# Designing a minibinder for a Marinomonas TfoX-domain protein

The target is a TfoX N-terminal domain-containing protein from an unclassified Marinomonas, possibly just one domain of it. The binding site spans strands and loops that mix hydrophobic and charged side chains. The binder has 94 residues. Nothing here is measured: every structure and every effect on binding is a prediction.

Target sequence: MKYETALVERIRSLLDSDFEMQEKEMFGGYCFLLNRHMCIGVIGNSLLTRIGPDHYSKSLAQNYVKQFDYAGRPMADVVCVEAELIETNEELESWLEKGLSFVKSLPEKGAPSEKVA

Starting binder: SERERERKIRRLGERMLRELKEILAKAKTKEEYERAMIEFKRRQLERAEREGVEIMDVLDEFAYLTMQEEEEQGEDGEDDYDADQMFLAMKFAQ

Predicted structure:
Amino acid sequence: MKYETALVERIRSLLDSDFEMQEKEMFGGYCFLLNRHMCIGVIGNSLLTRIGPDHYSKSLAQNYVKQFDYAGRPMADVVCVEAELIETNEELESWLEKGLSFVKSLPEKGAPSEKVA
Amino acid sequence: SERERERKIRRLGERMLRELKEILAKAKTKEEYERAMIEFKRRQLERAEREGVEIMDVLDEFAYLTMQEEEEQGEDGEDDYDADQMFLAMKFAQ
């Protein structure tokens, strides 16, 4: 299943001030990357957020939050939320901020492996 | 060590990209592509588990490698051939 362009546009408008956000279609969905880490995704009308281990269990306790499966197994620290169940831009921004915050805590990609001398 | 872990992730991401390109080159129907992609995803997960790395880290590296190929091949040109092939692969996933 592809992704809803309207949801992607809504997300993009809320991330407008980010200076290193990249975008790419991948894996049948649409992905937003910060410092080359995937942080926000869209598959169909579902928002995927890389929420991290500290908030994973608490987020899943909410009725409208689900695990994201990869190859038949739950992907660690990623949750799915149906956009129809996100009523306000403030709620959407809250989910985006959780993903951005977690990814900002990760080591930057492109820190070099040293080249062979 | 951290460097050893990073080398494993890079190697797995590179292998993932090569295998996807092979699937795109060989699949003649949407059904063949869909079957190959199911097996492909399972293989990536199993390899990551065997190497003791997270599948998300491998997927991050894969994404980085595809973006880097776009820059190297289409920096001043109109031809984003490898990026277009990756987008076509996503189309077949429908």

Each step makes substitutions in the parent, the best binder so far. A variant replaces the parent only if its predicted affinity is higher; otherwise all its substitutions are dropped.

## Step 1

Problem: What does p.Ile55Phe/p.Phe62Leu/p.Ala93Ile do to the starting binder?

Solution: Predicted affinity is lower. In helix 3, Phe55 keeps isoleucine's contact with target Tyr70 and adds Met75, but the smaller Leu62 holds target Phe27 while losing Met26. Loop position 93 still only grazes target Gly28. Binder Met16 and Leu59 also release target Phe27 and Tyr70, respectively, so the lost packing may outweigh the gain.

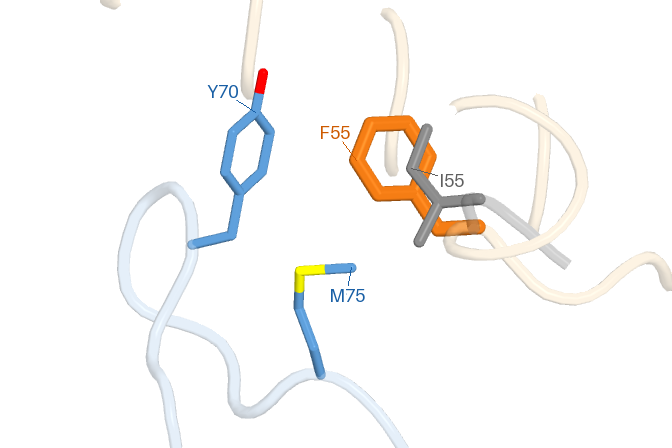
Binder p.Ile55Phe near target Tyr70 and Met75, with the old side chain gray, the new one orange and target residues blue. Here and below, any dashes link polar atoms that lie close in one sampled model; the text goes by what most predictions agree on, which may be fewer bonds.

## Step 2

Problem: How does p.Arg3Leu/p.Met16Trp/p.Leu59Asn fare?

Solution: Predicted affinity is much lower, and no reliable binding pose emerges. In the parent, helix 1 residue Met16 rests on target Phe27, and helix 3 residue Leu59 on target Met38 and Tyr70. Bulky tryptophan may crowd the first site, and polar asparagine may suit the second poorly. Binder Arg3 has no lasting contact to lose.

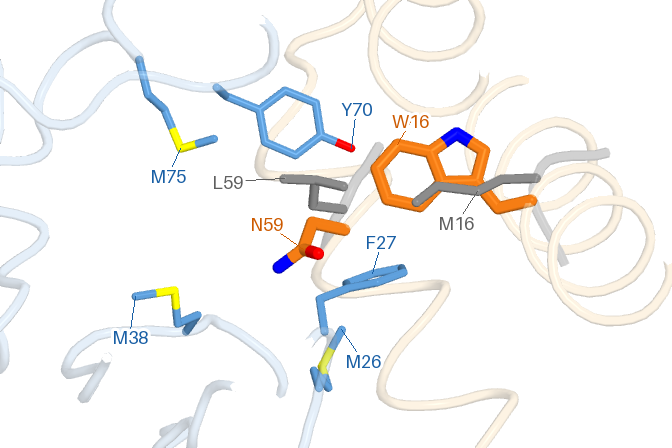
Binder p.Leu59Asn/p.Met16Trp with target Phe27, Met38 and Tyr70.

## Step 3

Problem: What follows from p.Glu54Met/p.Leu59Lys/p.Phe62Leu?

Solution: The set is predicted to be strongly deleterious, leaving the pose uncertain. Lys59 would bring a charge against target Met38 and Tyr70, where burying it is probably costly, while Leu62 removes the ring lying on target Met26 and Phe27. The parent's loop residue Glu54 merely brushes target Ala76.

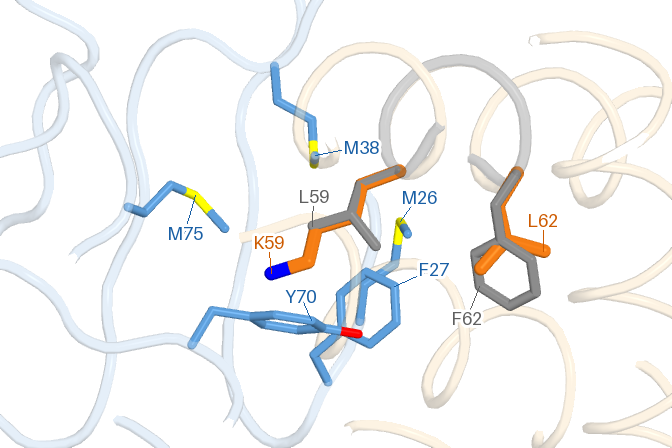
Binder p.Leu59Lys/p.Phe62Leu, overlaid on the parent's pose, with target Met26, Phe27, Met38 and Tyr70.

## Step 4

Problem: What is the effect of p.Glu49Ala/p.Glu61Arg/p.Phe62Leu?

Solution: Far lower affinity is predicted, with no dependable pose. The parent's Glu49, in helix 2, pairs with target Arg73, and its Glu61, in helix 3, with target Lys109. Both acids go, and Arg61 may repel the lysine. Binder position 62 also loses its ring, so no single cause stands out.

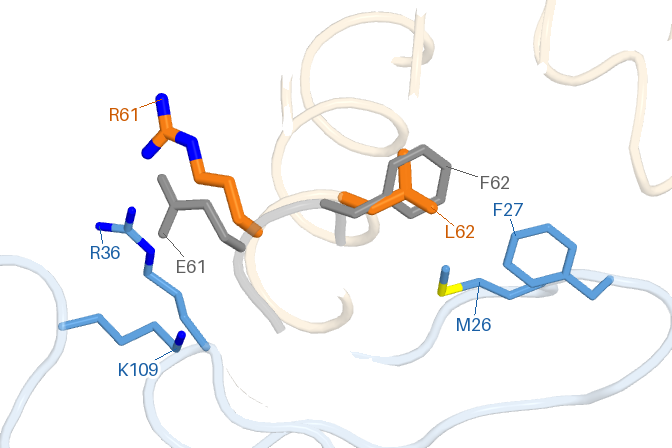
Binder p.Phe62Leu/p.Glu61Arg with target Met26, Phe27, Arg36 and Lys109.

## Step 5

Problem: How does the binder respond to p.Ala83Val/p.Lys91Arg?

Solution: The pair is predicted to be neutral, so the parent stays. The pose moves, but neither binder position 83, in helix 4, nor loop position 91 holds the target before or after, which probably explains the indifference to these mild changes.

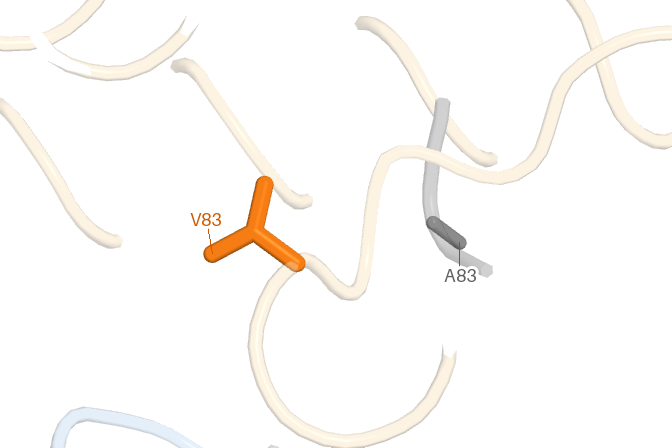
Binder p.Ala83Val, with the parent overlaid on the new pose and no target residue close enough to draw.

## Step 6

Problem: What comes of p.Arg3Leu/p.Glu6Asp?

Solution: Predicted affinity is essentially unchanged. Both binder positions lie early in helix 1 and form no persistent target contact in either design. Since Leu3 is tolerated here, the substitutions at 16 and 59 are the likelier causes of the loss in step 2.

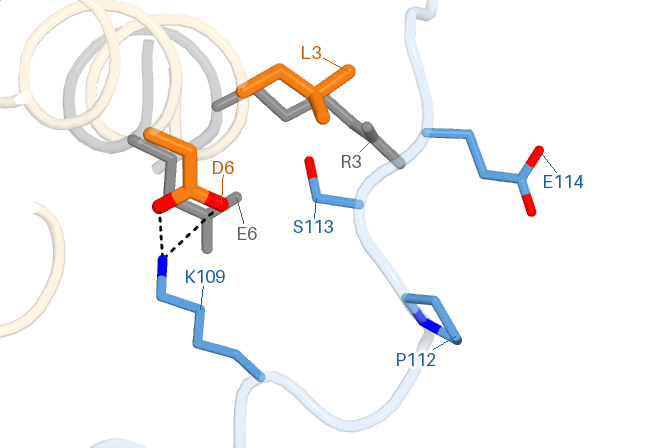
Binder p.Glu6Asp/p.Arg3Leu with target Lys109, Pro112, Ser113 and Glu114.

## Step 7

Problem: Where does p.Arg3His/p.Leu45Gln/p.Asp60Asn lead?

Solution: To much lower predicted affinity. In helix 3, uncharged Asn60 keeps aspartate's hydrogen bond to the target Met38 backbone, but loses the hydrogen bond to His37 and the salt bridge to Arg50. In helix 2, polar Gln45 retains target Ala71 and Arg73 but not Tyr70. Binder Leu59 also leaves target Met38, and position 3 remains unengaged. Lost charge pairing and lost packing may both contribute.

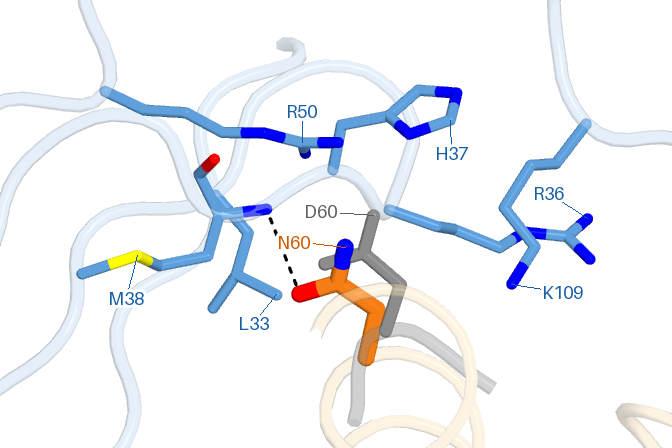
Binder p.Asp60Asn with target His37, Met38 and Arg50.

## Step 8

Problem: What does p.Asp60Glu/p.Glu61Ile/p.Tyr64Glu do in helix 3?

Solution: Predicted affinity is higher, and this variant becomes the parent. The longer Glu60 preserves the bonds to target His37, Arg50 and the Met38 backbone, and also pairs with Lys109. Glu64 lies against target Arg36, as tyrosine did, and adds salt bridges to Arg36 and Lys109. Ile61 gives up glutamate's bridge to that lysine.

The pose shifts, parting binder Asp57 from target Arg50 and binder Met67 from target Leu33. Better placement of acids along this basic patch plausibly explains the gain, though no substitution is tested alone.

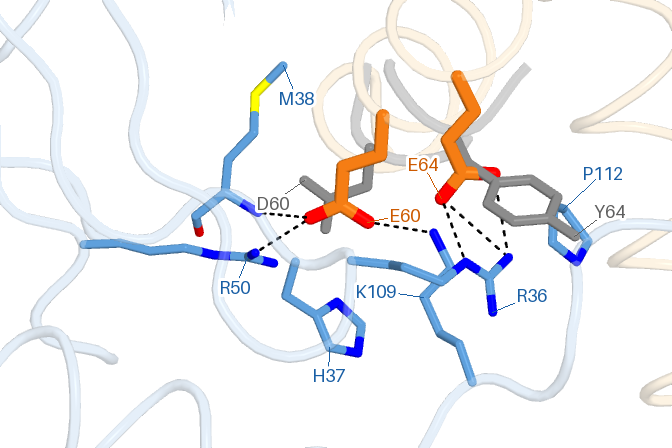
Binder p.Asp60Glu/p.Tyr64Glu with target Arg36, His37, Met38, Arg50 and Lys109.

## Step 9

Problem: How does p.Lys41Gln/p.Glu54Lys/p.Met56His compare with the parent?

Solution: Its predicted affinity is far lower, and it cannot be placed with confidence. The parent's Lys41, in helix 2, lies against target Phe27 and Tyr70, while Met56, in helix 3, nestles among target Met38, Arg50 and Met75. A rigid, polar histidine may fit there poorly. Binder Lys54 also reverses a charge near target Ala76.

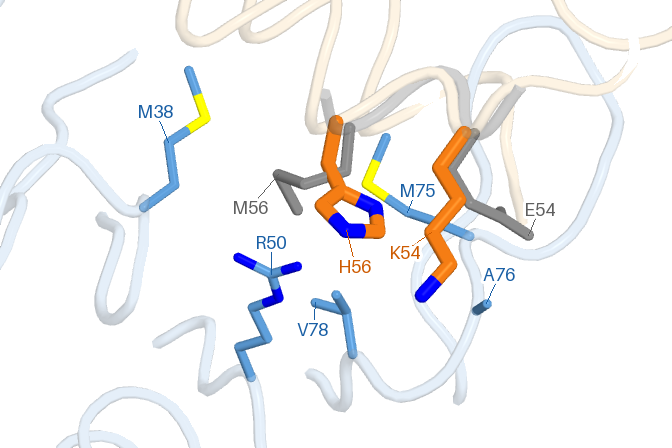
Binder p.Met56His/p.Glu54Lys, overlaid on the parent's pose, with target Met38, Arg50, Met75 and Ala76.

## Step 10

Problem: What happens with p.Arg10Leu/p.Met56Phe/p.Glu64Tyr?

Solution: A strongly deleterious effect is predicted, with no convincing pose. Restoring binder Tyr64 removes the acid paired with target Arg36 and Lys109. Phe56 is hydrophobic but, like histidine, may lack the flexibility that lets methionine fit between target Met38 and Met75. The parent's Arg10, in helix 1, has no regular target partner.

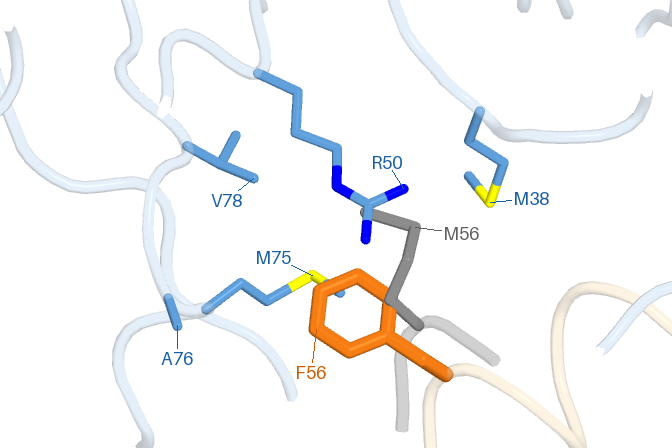
Binder p.Met56Phe with target Met38, Arg50 and Met75.

## Step 11

Problem: What is the result of p.Glu49Lys/p.Glu60Gln/p.Phe62Asn?

Solution: Predicted affinity is much lower, and the pose is unresolved. Lys49 puts a positive charge where glutamate paired with target Arg73. Gln60 cannot form salt bridges with target Arg50 and Lys109, and Asn62 offers little hydrophobic surface to target Met26 and Phe27. Any of these could be damaging.

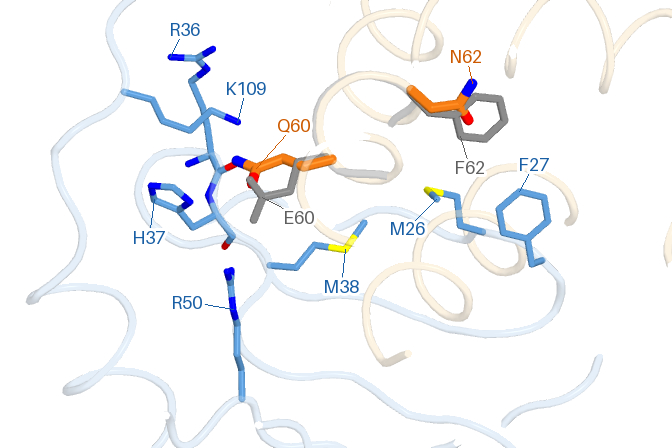
Binder p.Glu60Gln/p.Phe62Asn, overlaid on the parent's pose, with target Met26, Phe27, Arg50 and Lys109.

## Step 12

Problem: How does the binder respond to p.Lys41His/p.Glu49Thr/p.Lys91Phe?

Solution: The set is predicted to be beneficial and is carried forward. His41 keeps lysine's packing on target Phe27 and Tyr70 and adds a hydrogen bond to Tyr70, which binder Leu45 also meets in the shifted pose. A ring able to hydrogen-bond may suit this aromatic pair, although its share of the gain is unknown. Thr49 drops the bridge to target Arg73, evidently dispensable here, and Phe91 finds no stable partner.

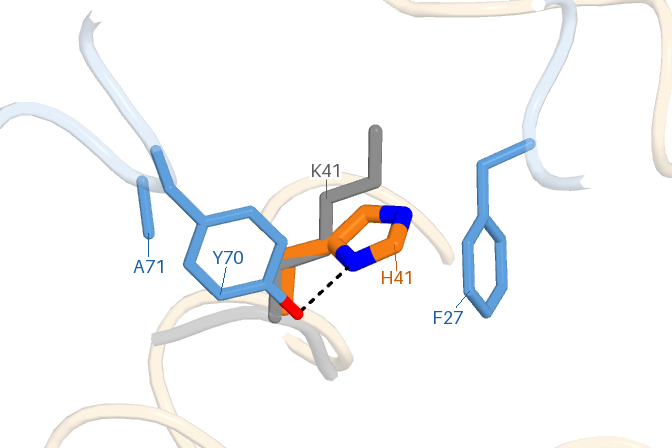
Binder p.Lys41His with target Phe27, Tyr70 and Ala71.

## Step 13

Problem: What does p.Leu59Phe/p.Phe62Leu do?

Solution: Lower affinity is predicted. Phe59 adds target Met26, Phe27 and Met75 to leucine's partners, Met38 and Tyr70, while Leu62 again loses Met26. The pose shifts, bringing binder Phe87 onto target Phe27 and binder Glu60 against target Lys109, but also binder Asp84 near target Glu25. That repulsion, or the missing ring at 62, may outweigh the extra packing.

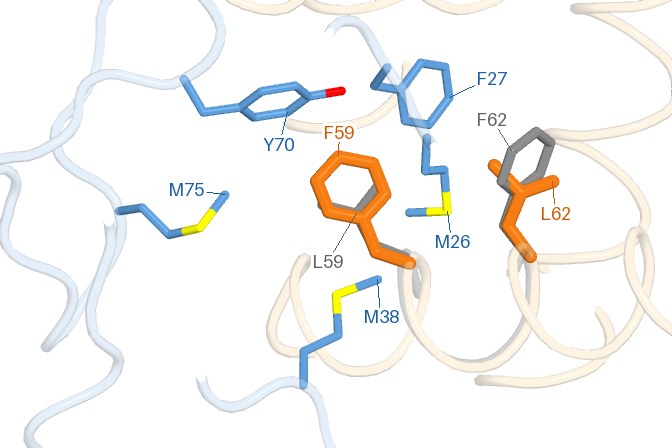
Binder p.Leu59Phe/p.Phe62Leu with target Met26, Phe27, Met38, Tyr70 and Met75.

## Step 14

Problem: How does p.Met16Phe/p.His41Val/p.Glu70Gln fare?

Solution: It is predicted to be highly deleterious, and no trustworthy pose is found. Valine's side chain cannot reproduce His41's hydrogen bond to target Tyr70. Binder Gln70, in helix 3, lacks the charge that paired with target Lys24, and Phe16 may crowd target Phe27, as suspected for tryptophan.

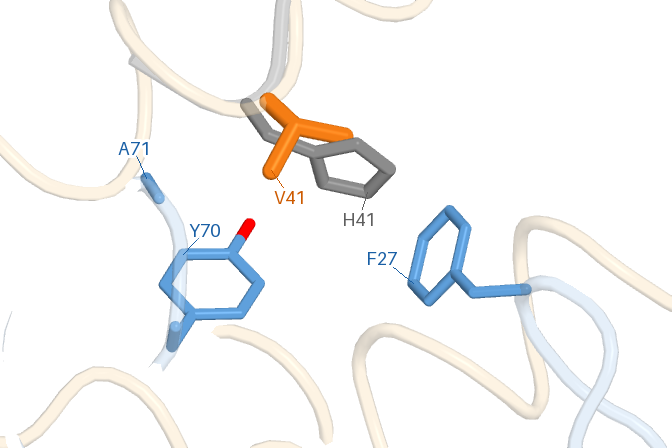
Binder p.His41Val, overlaid on the parent's pose, with target Phe27, Tyr70 and Ala71.

## Step 15

Problem: What follows from p.Leu59Pro/p.Ala63Thr/p.Glu70Tyr?

Solution: Predicted affinity is far lower, with the binder's placement in doubt. Proline probably distorts helix 3 where Leu59 meets target Met38 and Tyr70. Branched threonine may fit less well than Ala63 against target Met26, and tyrosine at binder position 70 removes the acid facing target Lys24.

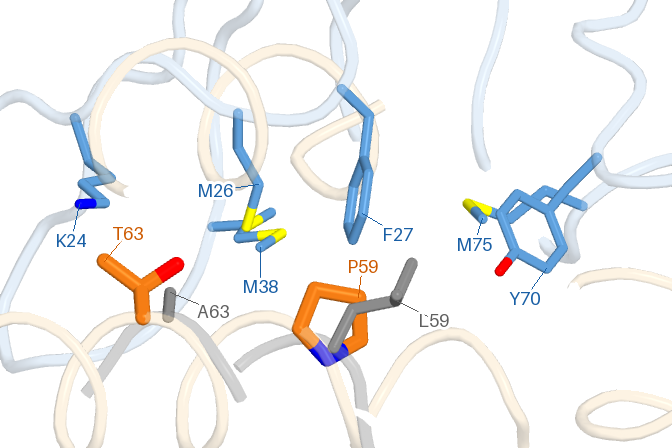
Binder p.Leu59Pro/p.Ala63Thr, overlaid on the parent's pose, with target Met26, Met38 and Tyr70.

## Step 16

Problem: What is the effect of p.Glu60Gln/p.Glu70Met/p.Phe91His?

Solution: Much lower affinity is predicted. Gln60 abandons glutamate's partners, target His37, Met38, Arg50 and Lys109, for Met26, Leu33 and the Arg36 backbone. Binder Met70 loses target Lys24, and His91 only skims target Phe68 and Asp69. The shifted pose creates contacts elsewhere, but binder Met16 and His41 leave target Phe27. The missing acids may have held helix 3 in register.

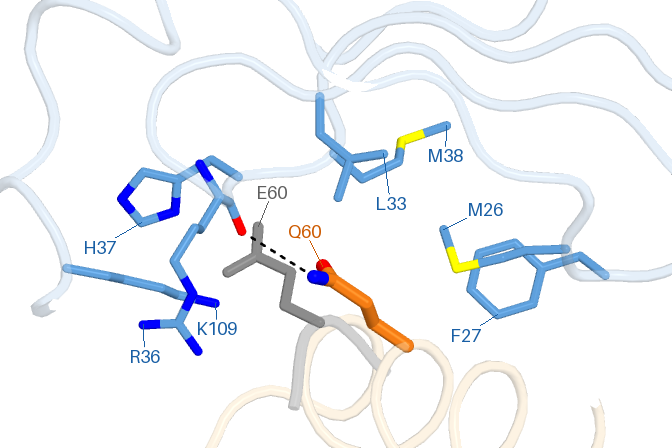
Binder p.Glu60Gln with target Met26, Leu33, Arg36, His37, Met38 and Lys109.

## Step 17

Problem: What comes of p.Glu6Gln/p.Phe87Glu?

Solution: The pair is predicted to be beneficial, giving a new parent. Neither binder position 6, in helix 1, nor 87, in helix 4, touches the target consistently before or after. The contacts do not explain this gain.

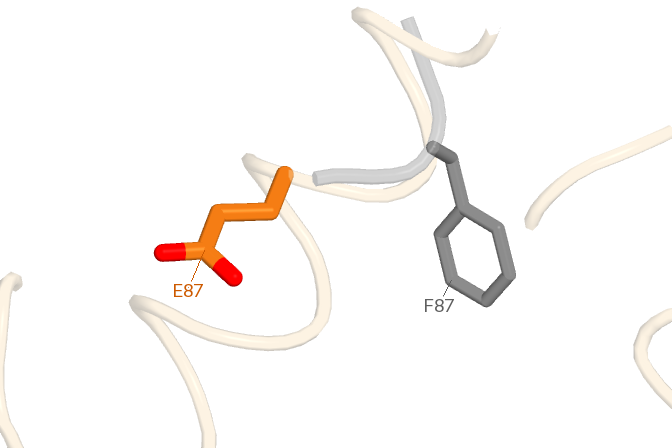
Binder p.Phe87Glu, with the parent overlaid on the new pose and no target residue close enough to draw.

## Step 18

Problem: Where does p.Glu54His/p.Ile61Arg lead?

Solution: Predicted affinity is lower. Where glutamate hardly reaches target Ala76, His54 packs against Met75 and Ala76 and hydrogen-bonds to the latter's backbone. Binder position 61 stays unengaged. As the pose shifts, binder Asp57 gains target Arg50 and binder Phe91 gains target Tyr70, but Leu59 and Phe62 lose target Met38 and Met26, respectively. The new contacts may come at the expense of central packing.

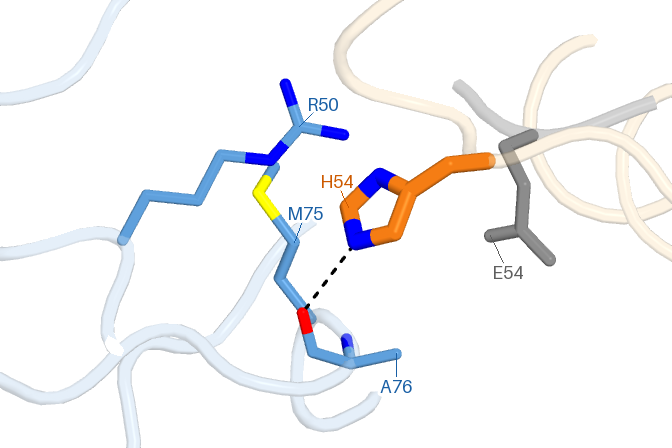
Binder p.Glu54His with target Arg50, Met75 and Ala76.

## Step 19

Problem: What happens with p.Thr49Asp/p.Glu54His/p.Leu88Asp?

Solution: The set is predicted to be deleterious, so the parent stays. Asp49 restores a salt bridge to target Arg73, His54 again engages target Met75 and Ala76, and position 88, in helix 4, remains out of contact. The pose shifts, and despite gains elsewhere, binder Met16, Met37 and Phe40 all release target Phe27. Uncovering that ring probably costs more than the additions return.

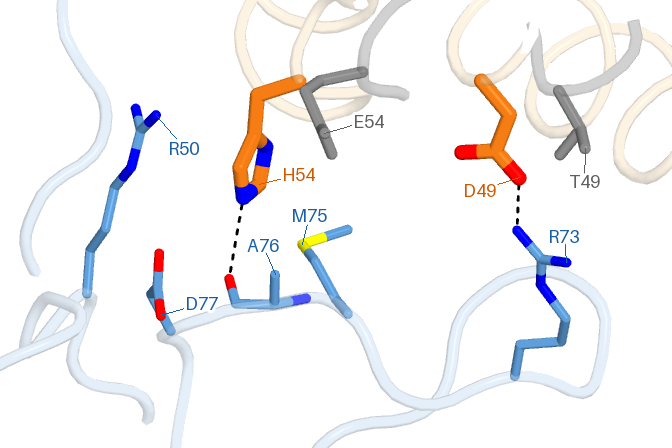
Binder p.Glu54His/p.Thr49Asp with target Arg73, Met75 and Ala76.

## What this target wants

The best design comes from step 17 and also carries the substitutions of steps 8 and 12. Its predicted affinity is much higher than the starting binder's, and its interface is modelled with confidence.

Final binder: SERERQRKIRRLGERMLRELKEILAKAKTKEEYERAMIEFHRRQLERATREGVEIMDVLEIFAELTMQEEEEQGEDGEDDYDADQMELAMFFAQ

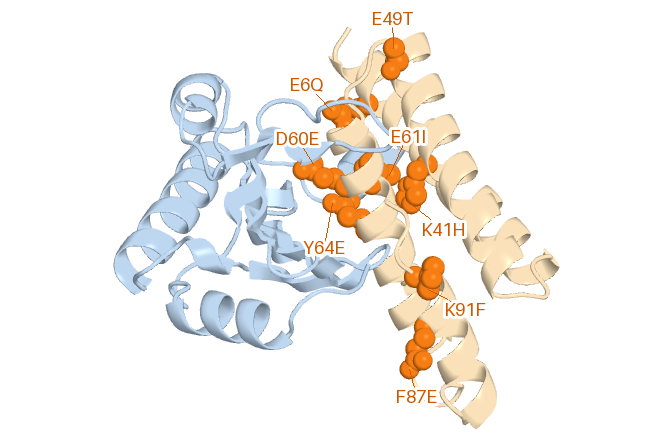
The final complex, with the target pale blue, the binder pale orange and side chains that differ from the start as orange spheres.

The predictions favor hydrophobic cover for target Phe27, supplied by binder Met16, Met37, Phe40 and Phe62. Target Tyr70 takes a hydrogen-bonding ring, binder His41, alongside the aliphatic Leu45, Ile55 and Leu59. Flexible binder Met56 suits target Met38 and Met75, while small Ala63 joins Phe62 on target Met26.

They also favor acids along helix 3: Glu60 for target His37, Arg50 and Lys109, Glu64 for target Arg36 and Lys109, and Glu70 for target Lys24, which binder Thr66 and Met67 also contact. Salt bridges from binder positions 49, 57 and 61 appear dispensable.

The predictions disfavor variants that neutralize binder position 60 or 70, replace Phe62 or Leu59, put rings at 16 or 56, or gain peripheral contacts while losing central packing. Because substitutions are always made together, these preferences for individual positions remain inferences.